Biochemist: How does a minibinder cover a surface where leucines and aromatic rings lie among charged and amide side chains, without leaving those polar groups short of partners? The target is a bacterial Nif11 domain-containing protein.

Target sequence: MTVANAQTFIKRGLIDSELRARLNRASDSGEIQKILEEENMGFTPGEFDEAFHHALTDCQTTDAANQTKEFKGWWDLLFQTF

Starting binder: SSSRKRELRRALRILFSILIQLDANDEDSPYSPEEIASIAAELREAAKLLGEDDDDDDIEEAIRKDPGDLRRFIQKLIKKAKKMLEEEED

A model of the two together, with the target as the first chain:
Amino acid sequence: MTVANAQTFIKRGLIDSELRARLNRASDSGEIQKILEEENMGFTPGEFDEAFHHALTDCQTTDAANQTKEFKGWWDLLFQTF
Amino acid sequence: SSSRKRELRRALRILFSILIQLDANDEDSPYSPEEIASIAAELREAAKLLGEDDDDDDIEEAIRKDPGDLRRFIQKLIKKAKKMLEEEED
Repeated sequence: MTVANAQTFIKRGLIDSELRARLNRASDSGEIQKILEEENMGFTPGEFDEAFHHALTDCQTTDAANQTKEFKGWWDLLFQTF
Repeated sequence: SSSRKRELRRALRILFSILIQLDANDEDSPYSPEEIASIAAELREAAKLLGEDDDDDDIEEAIRKDPGDLRRFIQKLIKKAKKMLEEEED
């Protein structure tokens, strides 16, 4: 449970469609957390928010920032399902 | 209804996931056949969830020919789905 784990999740989730598909199929937030812990990427909502801000700060182009915001949008929708 | 809201949220998750994949891809590097099939299947599922009767003959060819047009189409579907979801939550 770390900010570093959340940073890793953002980096991997941006390129790994299989991971996103697994998470999209989850039935509840417990299954989401289980999947993330299996991948050694456990984090809290606050740790995700901090990691997201770090990712945005690191963006060097408008395109990179838009991609990071799209990922945040997907992640937020994931929790709204529950 | 709560069932309809779940369908709309699922469609949105799928559409955002496709956008993430399209934006991650280098435009000079073509998609693999497996990637094309996966994107097409996901897009068809999202369209069904939105009640869209899409008569596109070959989504796979659209993915190959013009991913930029596909991206814009998906963005339009996202806006539509968000509006539909807001109407259901009222």

Structural biologist: The binder approaches mainly with its first helix. All the structures and outcomes here are computed, so experiments might tell a different story.

Biochemist: What comes of leucine in place of the binder's Arg9, with alanine in place of Leu12?

Structural biologist: In that helix, Arg9 rests against target Gln80 and Thr81, and Leu12 against target Leu77. The pair is predicted to be tolerated without gain, so the starting design remains the incumbent. Both replacements keep those partners, suggesting that neither contact needs the original side chain.

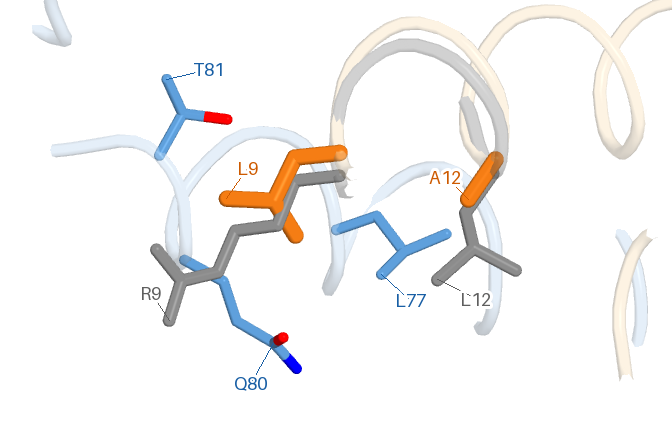
Leucine in place of Arg9 and alanine in place of Leu12 near target Leu77, Gln80 and Thr81, with old side chains gray, new ones orange and target residues blue. Throughout, dashed lines are the polar contacts of just the one model drawn; the text follows the consensus of the predictions, so the two can differ.

Biochemist: And arginine in place of Lys65?

Structural biologist: Lys65, in the binder's third helix, has no lasting contact with the target. Predicted binding is essentially unchanged, and the incumbent stays. Arginine keeps the charge and likewise finds no target partner.

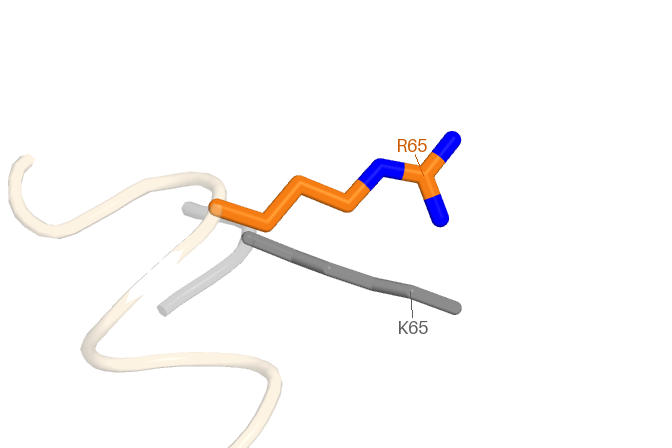
Arginine in place of Lys65, with no target residue near enough to draw.

Biochemist: What about methionine in place of Phe16?

Structural biologist: Phe16 lies on the first helix against target Trp74 and Leu77. The edit is predicted to improve binding and is carried forward. Methionine keeps both neighbors and also reaches target Gly73, perhaps because a flexible chain follows this surface better than a rigid ring.

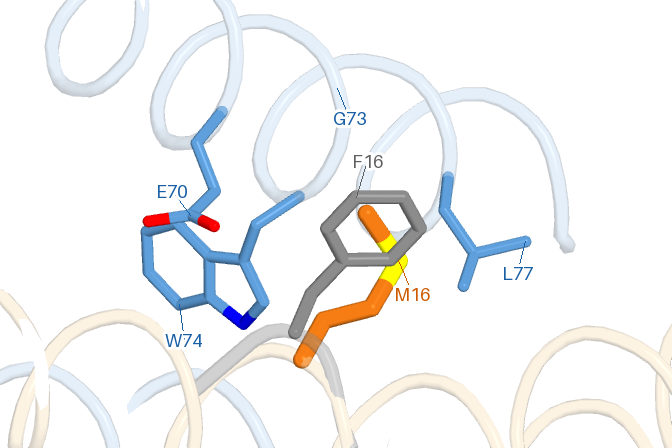
Methionine in place of Phe16, beside target Gly73, Trp74 and Leu77.

Biochemist: How about glutamine in place of Arg13 and tryptophan in place of Ile20?

Structural biologist: Both are first-helix positions. Arg13 touches target Asn24 and Leu78, hydrogen-bonding to the target's Asn24 backbone and Thr81. Ile20 nestles among target Leu14, Arg20, Phe71 and Trp74. The variant is expected to be a far weaker binder and is dropped. No reliable bound arrangement emerges. Glutamine may be too short or tryptophan too bulky, but their effects cannot be separated.

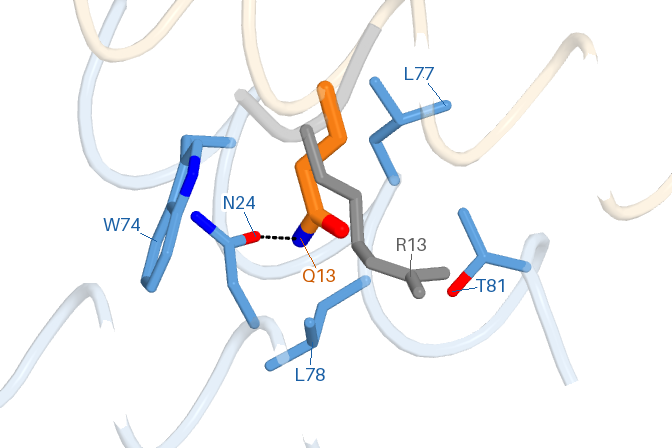
Glutamine in place of Arg13, with target Asn24, Leu78 and Thr81.

Biochemist: Suppose the binder has proline in place of Arg10, phenylalanine in place of Leu19, arginine in place of Ile20 and leucine in place of Gln21?

Structural biologist: Along the first helix, Arg10 has no regular target partner, Leu19 meets target Glu70, Ile20 fills its largely nonpolar pocket, and Gln21 hydrogen-bonds to target Arg20. The combination is predicted to be severely damaging, so the incumbent stands. The binder cannot be placed with confidence. Proline could disrupt the helix and arginine could bury a charge, though no edit can be singled out.

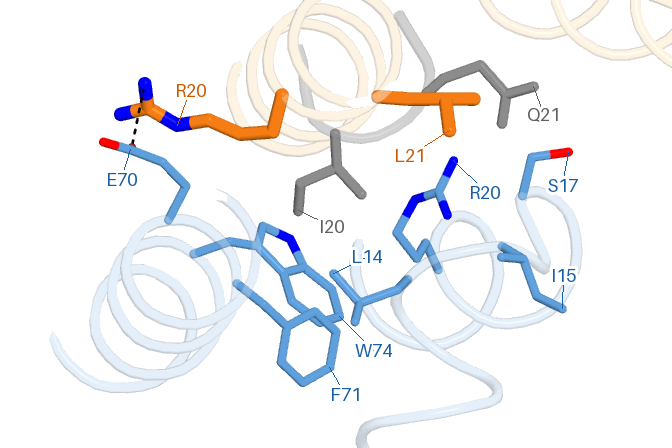
Arginine in place of Ile20 and leucine in place of Gln21, with target Leu14, Arg20, Phe71 and Trp74.

Biochemist: What of asparagine in place of Arg9, histidine in place of Leu12, glutamate in place of Asp23 and asparagine in place of Glu42?

Structural biologist: Arg9 and Leu12 touch target Thr81 and Leu77, respectively. Asp23, on the first helix, leans on target Gln67 with a backbone hydrogen bond, but sits near the like charge of target Glu70. Glu42, on the second, grazes target Ala21. The variant comes out about level in silico and is not adopted. Positions 9 and 12 keep their partners, while Asn42 has none. Glu23 loses target Gln67 and still faces Glu70, so any repulsion probably persists. The salt bridge from binder Arg71 to that glutamate also goes, without evident net cost.

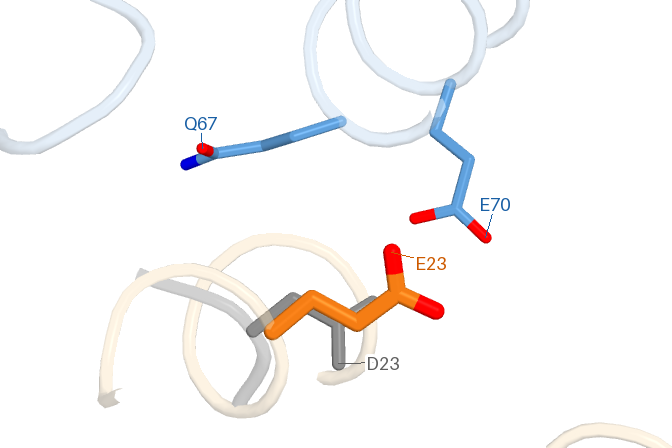
Glutamate in place of Asp23, near target Gln67 and Glu70.

Biochemist: And glutamine in place of Ile20, by itself?

Structural biologist: Ile20 sits against target Leu14, Arg20, Phe71 and Trp74. This edit is predicted to impair binding sharply, and isoleucine stays. There is no dependable model of the complex. Since glutamine is not much larger, the likely trouble is a polar amide in a greasy pocket.

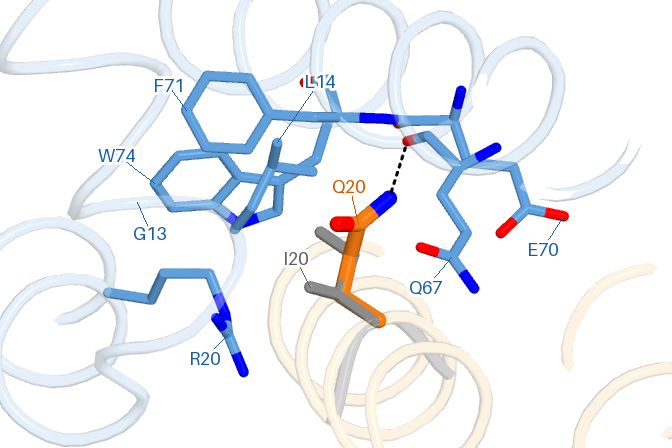
Glutamine in place of Ile20, with target Leu14, Arg20, Phe71 and Trp74.

Biochemist: What happens with leucine in place of Arg9 and serine in place of Asp23?

Structural biologist: Arg9 touches target Thr81, and Asp23 contacts target Gln67 close to Glu70. This variant outperforms the incumbent in silico and replaces it. Leu9 keeps its predecessor's contact, while Ser23 rests on target Gln67 and hydrogen-bonds to Glu70. Exchanging charge repulsion for a hydrogen bond is a plausible reason, although neither edit appears alone.

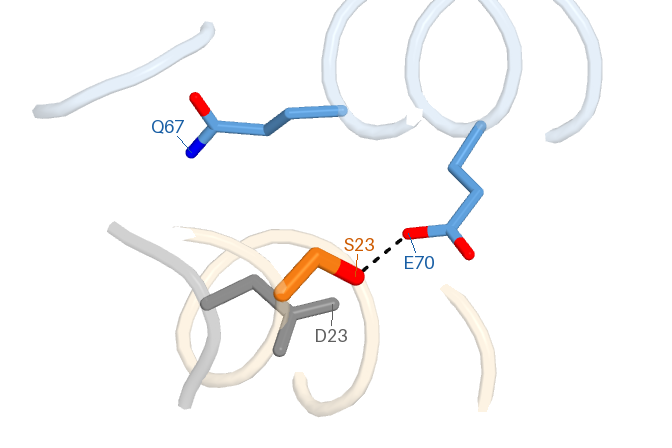
Serine in place of Asp23, near target Gln67 and Glu70.

Biochemist: Now take alanine in place of Met16, aspartate in place of Gln21, aspartate in place of Ser23 and leucine in place of Ala24.

Structural biologist: Met16 spans target Gly73, Trp74 and Leu77. Gln21 and Ser23 hydrogen-bond to target Arg20 and Glu70, respectively, and neighboring Ala24 brushes target Gln67. Together the edits are predicted to diminish binding, and they are set aside. Ala16 touches only target Trp74, Asp21 forms a salt bridge with target Arg20, and Leu24 reaches target Ile15. Asp23 again puts negative charge beside target Glu70, which loses contact with binder Leu19 and Ile20. That may outweigh the new interactions.

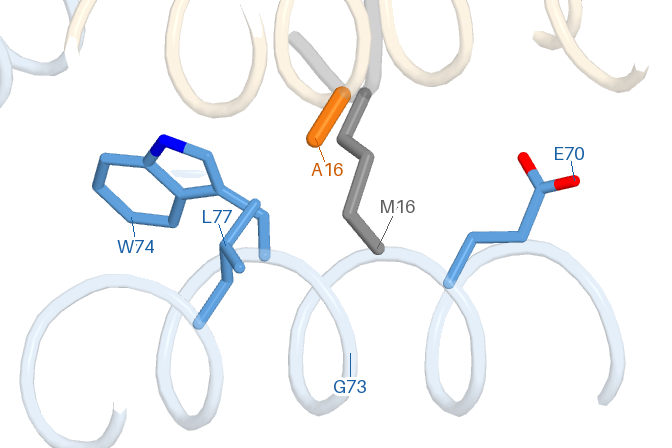
Alanine in place of Met16, beside target Gly73, Trp74 and Leu77.

Biochemist: How does valine in place of Ile74 fare?

Structural biologist: Ile74, in the binder's fourth helix, makes no sustained target contact. The edit is predicted to be tolerated, with no advantage, and is not kept. Valine also stays off the interface, which probably explains the indifference.

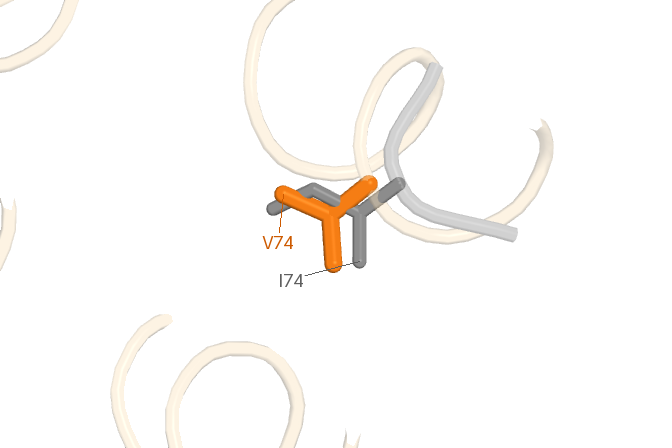
Valine in place of Ile74, with no target residue near enough to draw.

Biochemist: And tyrosine in place of Gln21?

Structural biologist: Gln21 hydrogen-bonds to target Arg20. The variant underperforms by a wide margin in silico and is discarded. Tyrosine only skims target Ser17 and Arg20, and binder Met16 loses target Leu77. The ring seems a poor substitute for a compact polar partner to the arginine.

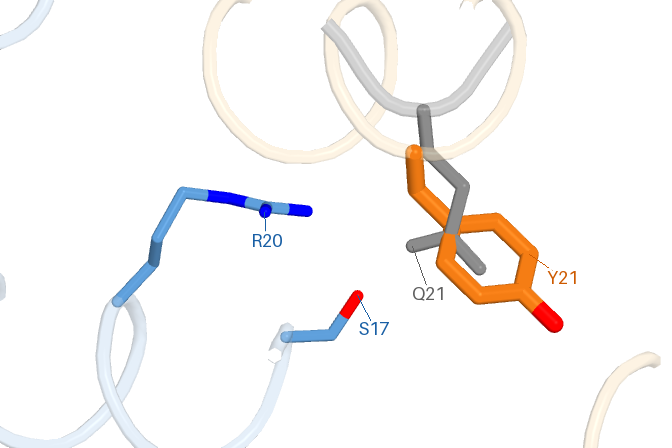
Tyrosine in place of Gln21, near target Ser17 and Arg20.

Biochemist: What about tyrosine in place of Leu12 with asparagine in place of Arg13?

Structural biologist: Leu12 now scarcely reaches target Leu77. Arg13 hydrogen-bonds to the target's Thr81 and the backbones of its Asn24 and Ala26, while lying against its Leu78. A much weaker binder is expected, so neither edit is retained. Both new residues settle against target Leu77, and the arginine's hydrogen bonds vanish. Asparagine probably lacks the reach, although tyrosine may contribute.

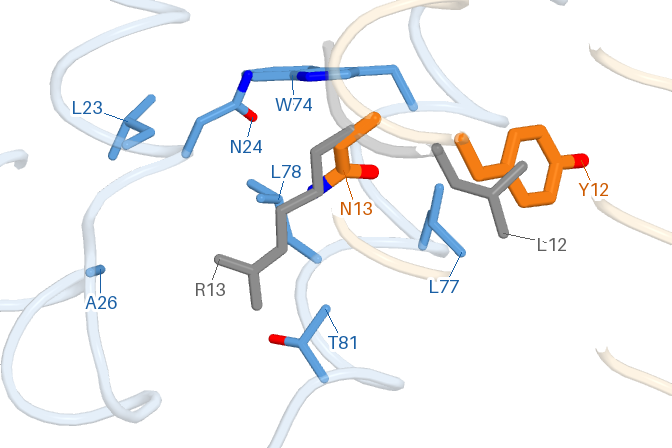
Asparagine in place of Arg13 and tyrosine in place of Leu12, with target Asn24, Ala26, Leu77 and Thr81.

Biochemist: And threonine in place of Arg13, alone?

Structural biologist: Arg13 links target Asn24, Ala26 and Thr81. The edit is predicted to impair binding, so arginine remains. Threonine touches target Leu77 and Leu78 but makes none of those hydrogen bonds. Nonpolar contact apparently cannot replace that network.

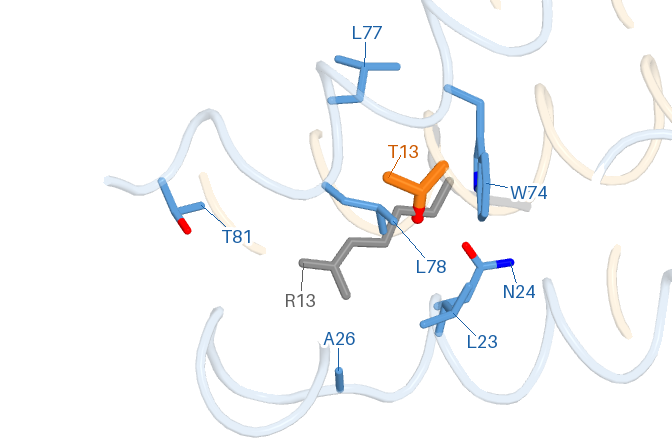
Threonine in place of Arg13, with target Asn24, Ala26, Leu77, Leu78 and Thr81.

Biochemist: What does leucine in place of Met16 do?

Structural biologist: Met16 stretches across target Gly73, Trp74 and Leu77. The variant underperforms in silico, leaving the incumbent in place. Leucine keeps only target Trp74, and binder Arg13 loses its bond to target Ala26. The branched side chain may fit awkwardly and shift the helix.

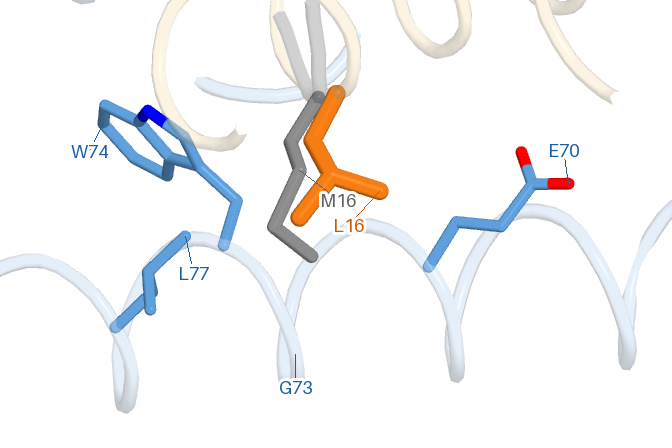
Leucine in place of Met16, beside target Gly73, Trp74 and Leu77.

Biochemist: Consider alanine in place of Met16, aspartate in place of Gln21, valine in place of Ile74 and arginine in place of Lys80.

Structural biologist: Met16 covers that same patch, Gln21 bonds to target Arg20, and the other two sit off the interface in the fourth helix. The set is predicted to boost binding and gives the new incumbent. Asp21 makes a salt bridge to target Arg20, and Ala16 touches only target Trp74. Binder Arg13 gains a bond to the target's Thr81 backbone, while Ser23 loses its bond to target Glu70. The salt bridge may help, but no edit earns sole credit. Ala16 and Asp21 also occur in the losing variant with Asp23 and Leu24, so context seems to matter. And because alanine gives up the same neighbors as leucine, lost contact alone may not explain the Leu16 result.

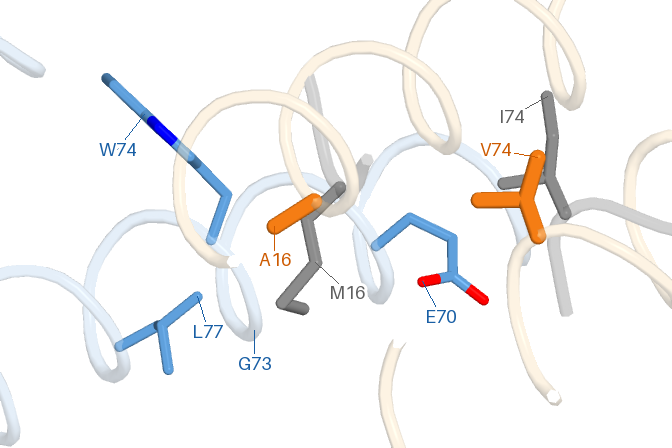
Alanine in place of Met16 and valine in place of Ile74, with target Gly73, Trp74 and Leu77.

Biochemist: How about phenylalanine in place of Ile20 and asparagine in place of Ser23?

Structural biologist: Ile20 now contacts target Leu14, Arg20, Gln67, Glu70, Phe71 and Trp74, with a backbone hydrogen bond to that glutamine, which Ser23 also touches. The pair is predicted to be highly damaging and is rejected. Phe20 loses target Leu14 and Gln67, and Asn23 makes only glancing contact with target Gln67 and Glu70. The ring may seat poorly, though asparagine could share the blame.

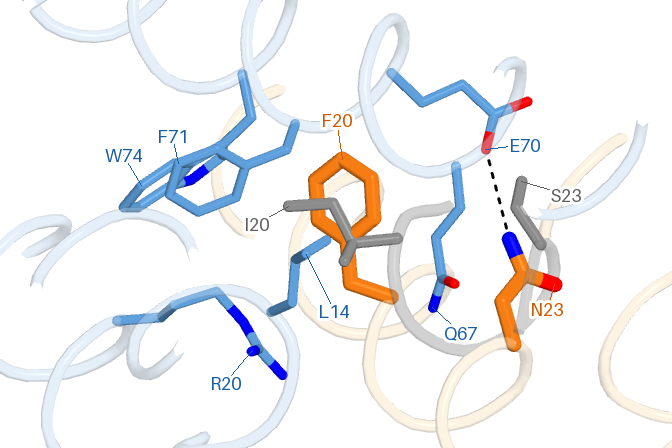
Phenylalanine in place of Ile20 and asparagine in place of Ser23, with target Leu14, Gln67, Glu70, Phe71 and Trp74.

Biochemist: Which design is best overall?

Structural biologist: The one carrying Leu9, Ala16, Asp21, Ser23, Val74 and Arg80. It far outperforms the start in silico, with a confidently predicted interface.

Its sequence: SSSRKRELLRALRILASILIDLSANDEDSPYSPEEIASIAAELREAAKLLGEDDDDDDIEEAIRKDPGDLRRFVQKLIKRAKKMLEEEED

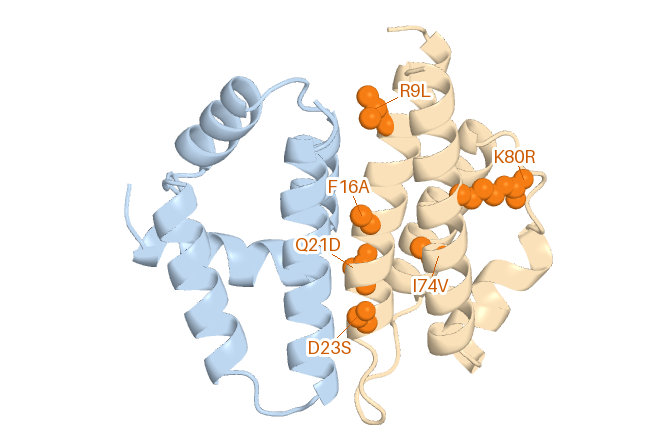
The whole final complex, with the target pale blue, the binder pale orange and side chains that differ from the start as orange spheres.

Biochemist: So what does this target want from a binder?

Structural biologist: The predictions favor a helix anchored by Ile20 and Arg13. Position 20 suits a compact hydrophobic side chain against target Leu14, Phe71 and Trp74. Position 13 suits a long hydrogen-bond donor that reaches target Asn24, Ala26 and Thr81.

Around those anchors, they favor aspartate or glutamine at 21 facing target Arg20, and a small, uncharged serine at 23 near target Glu70, which pairs with binder Arg71. Position 16 meets target Trp74 with methionine or, in the final combination, alanine, while positions 9 and 12 appear more forgiving. The predictions argue against shortening Arg13, polar or aromatic residues at 20, tyrosine at 21, leucine at 16 and probably negative charge at 23.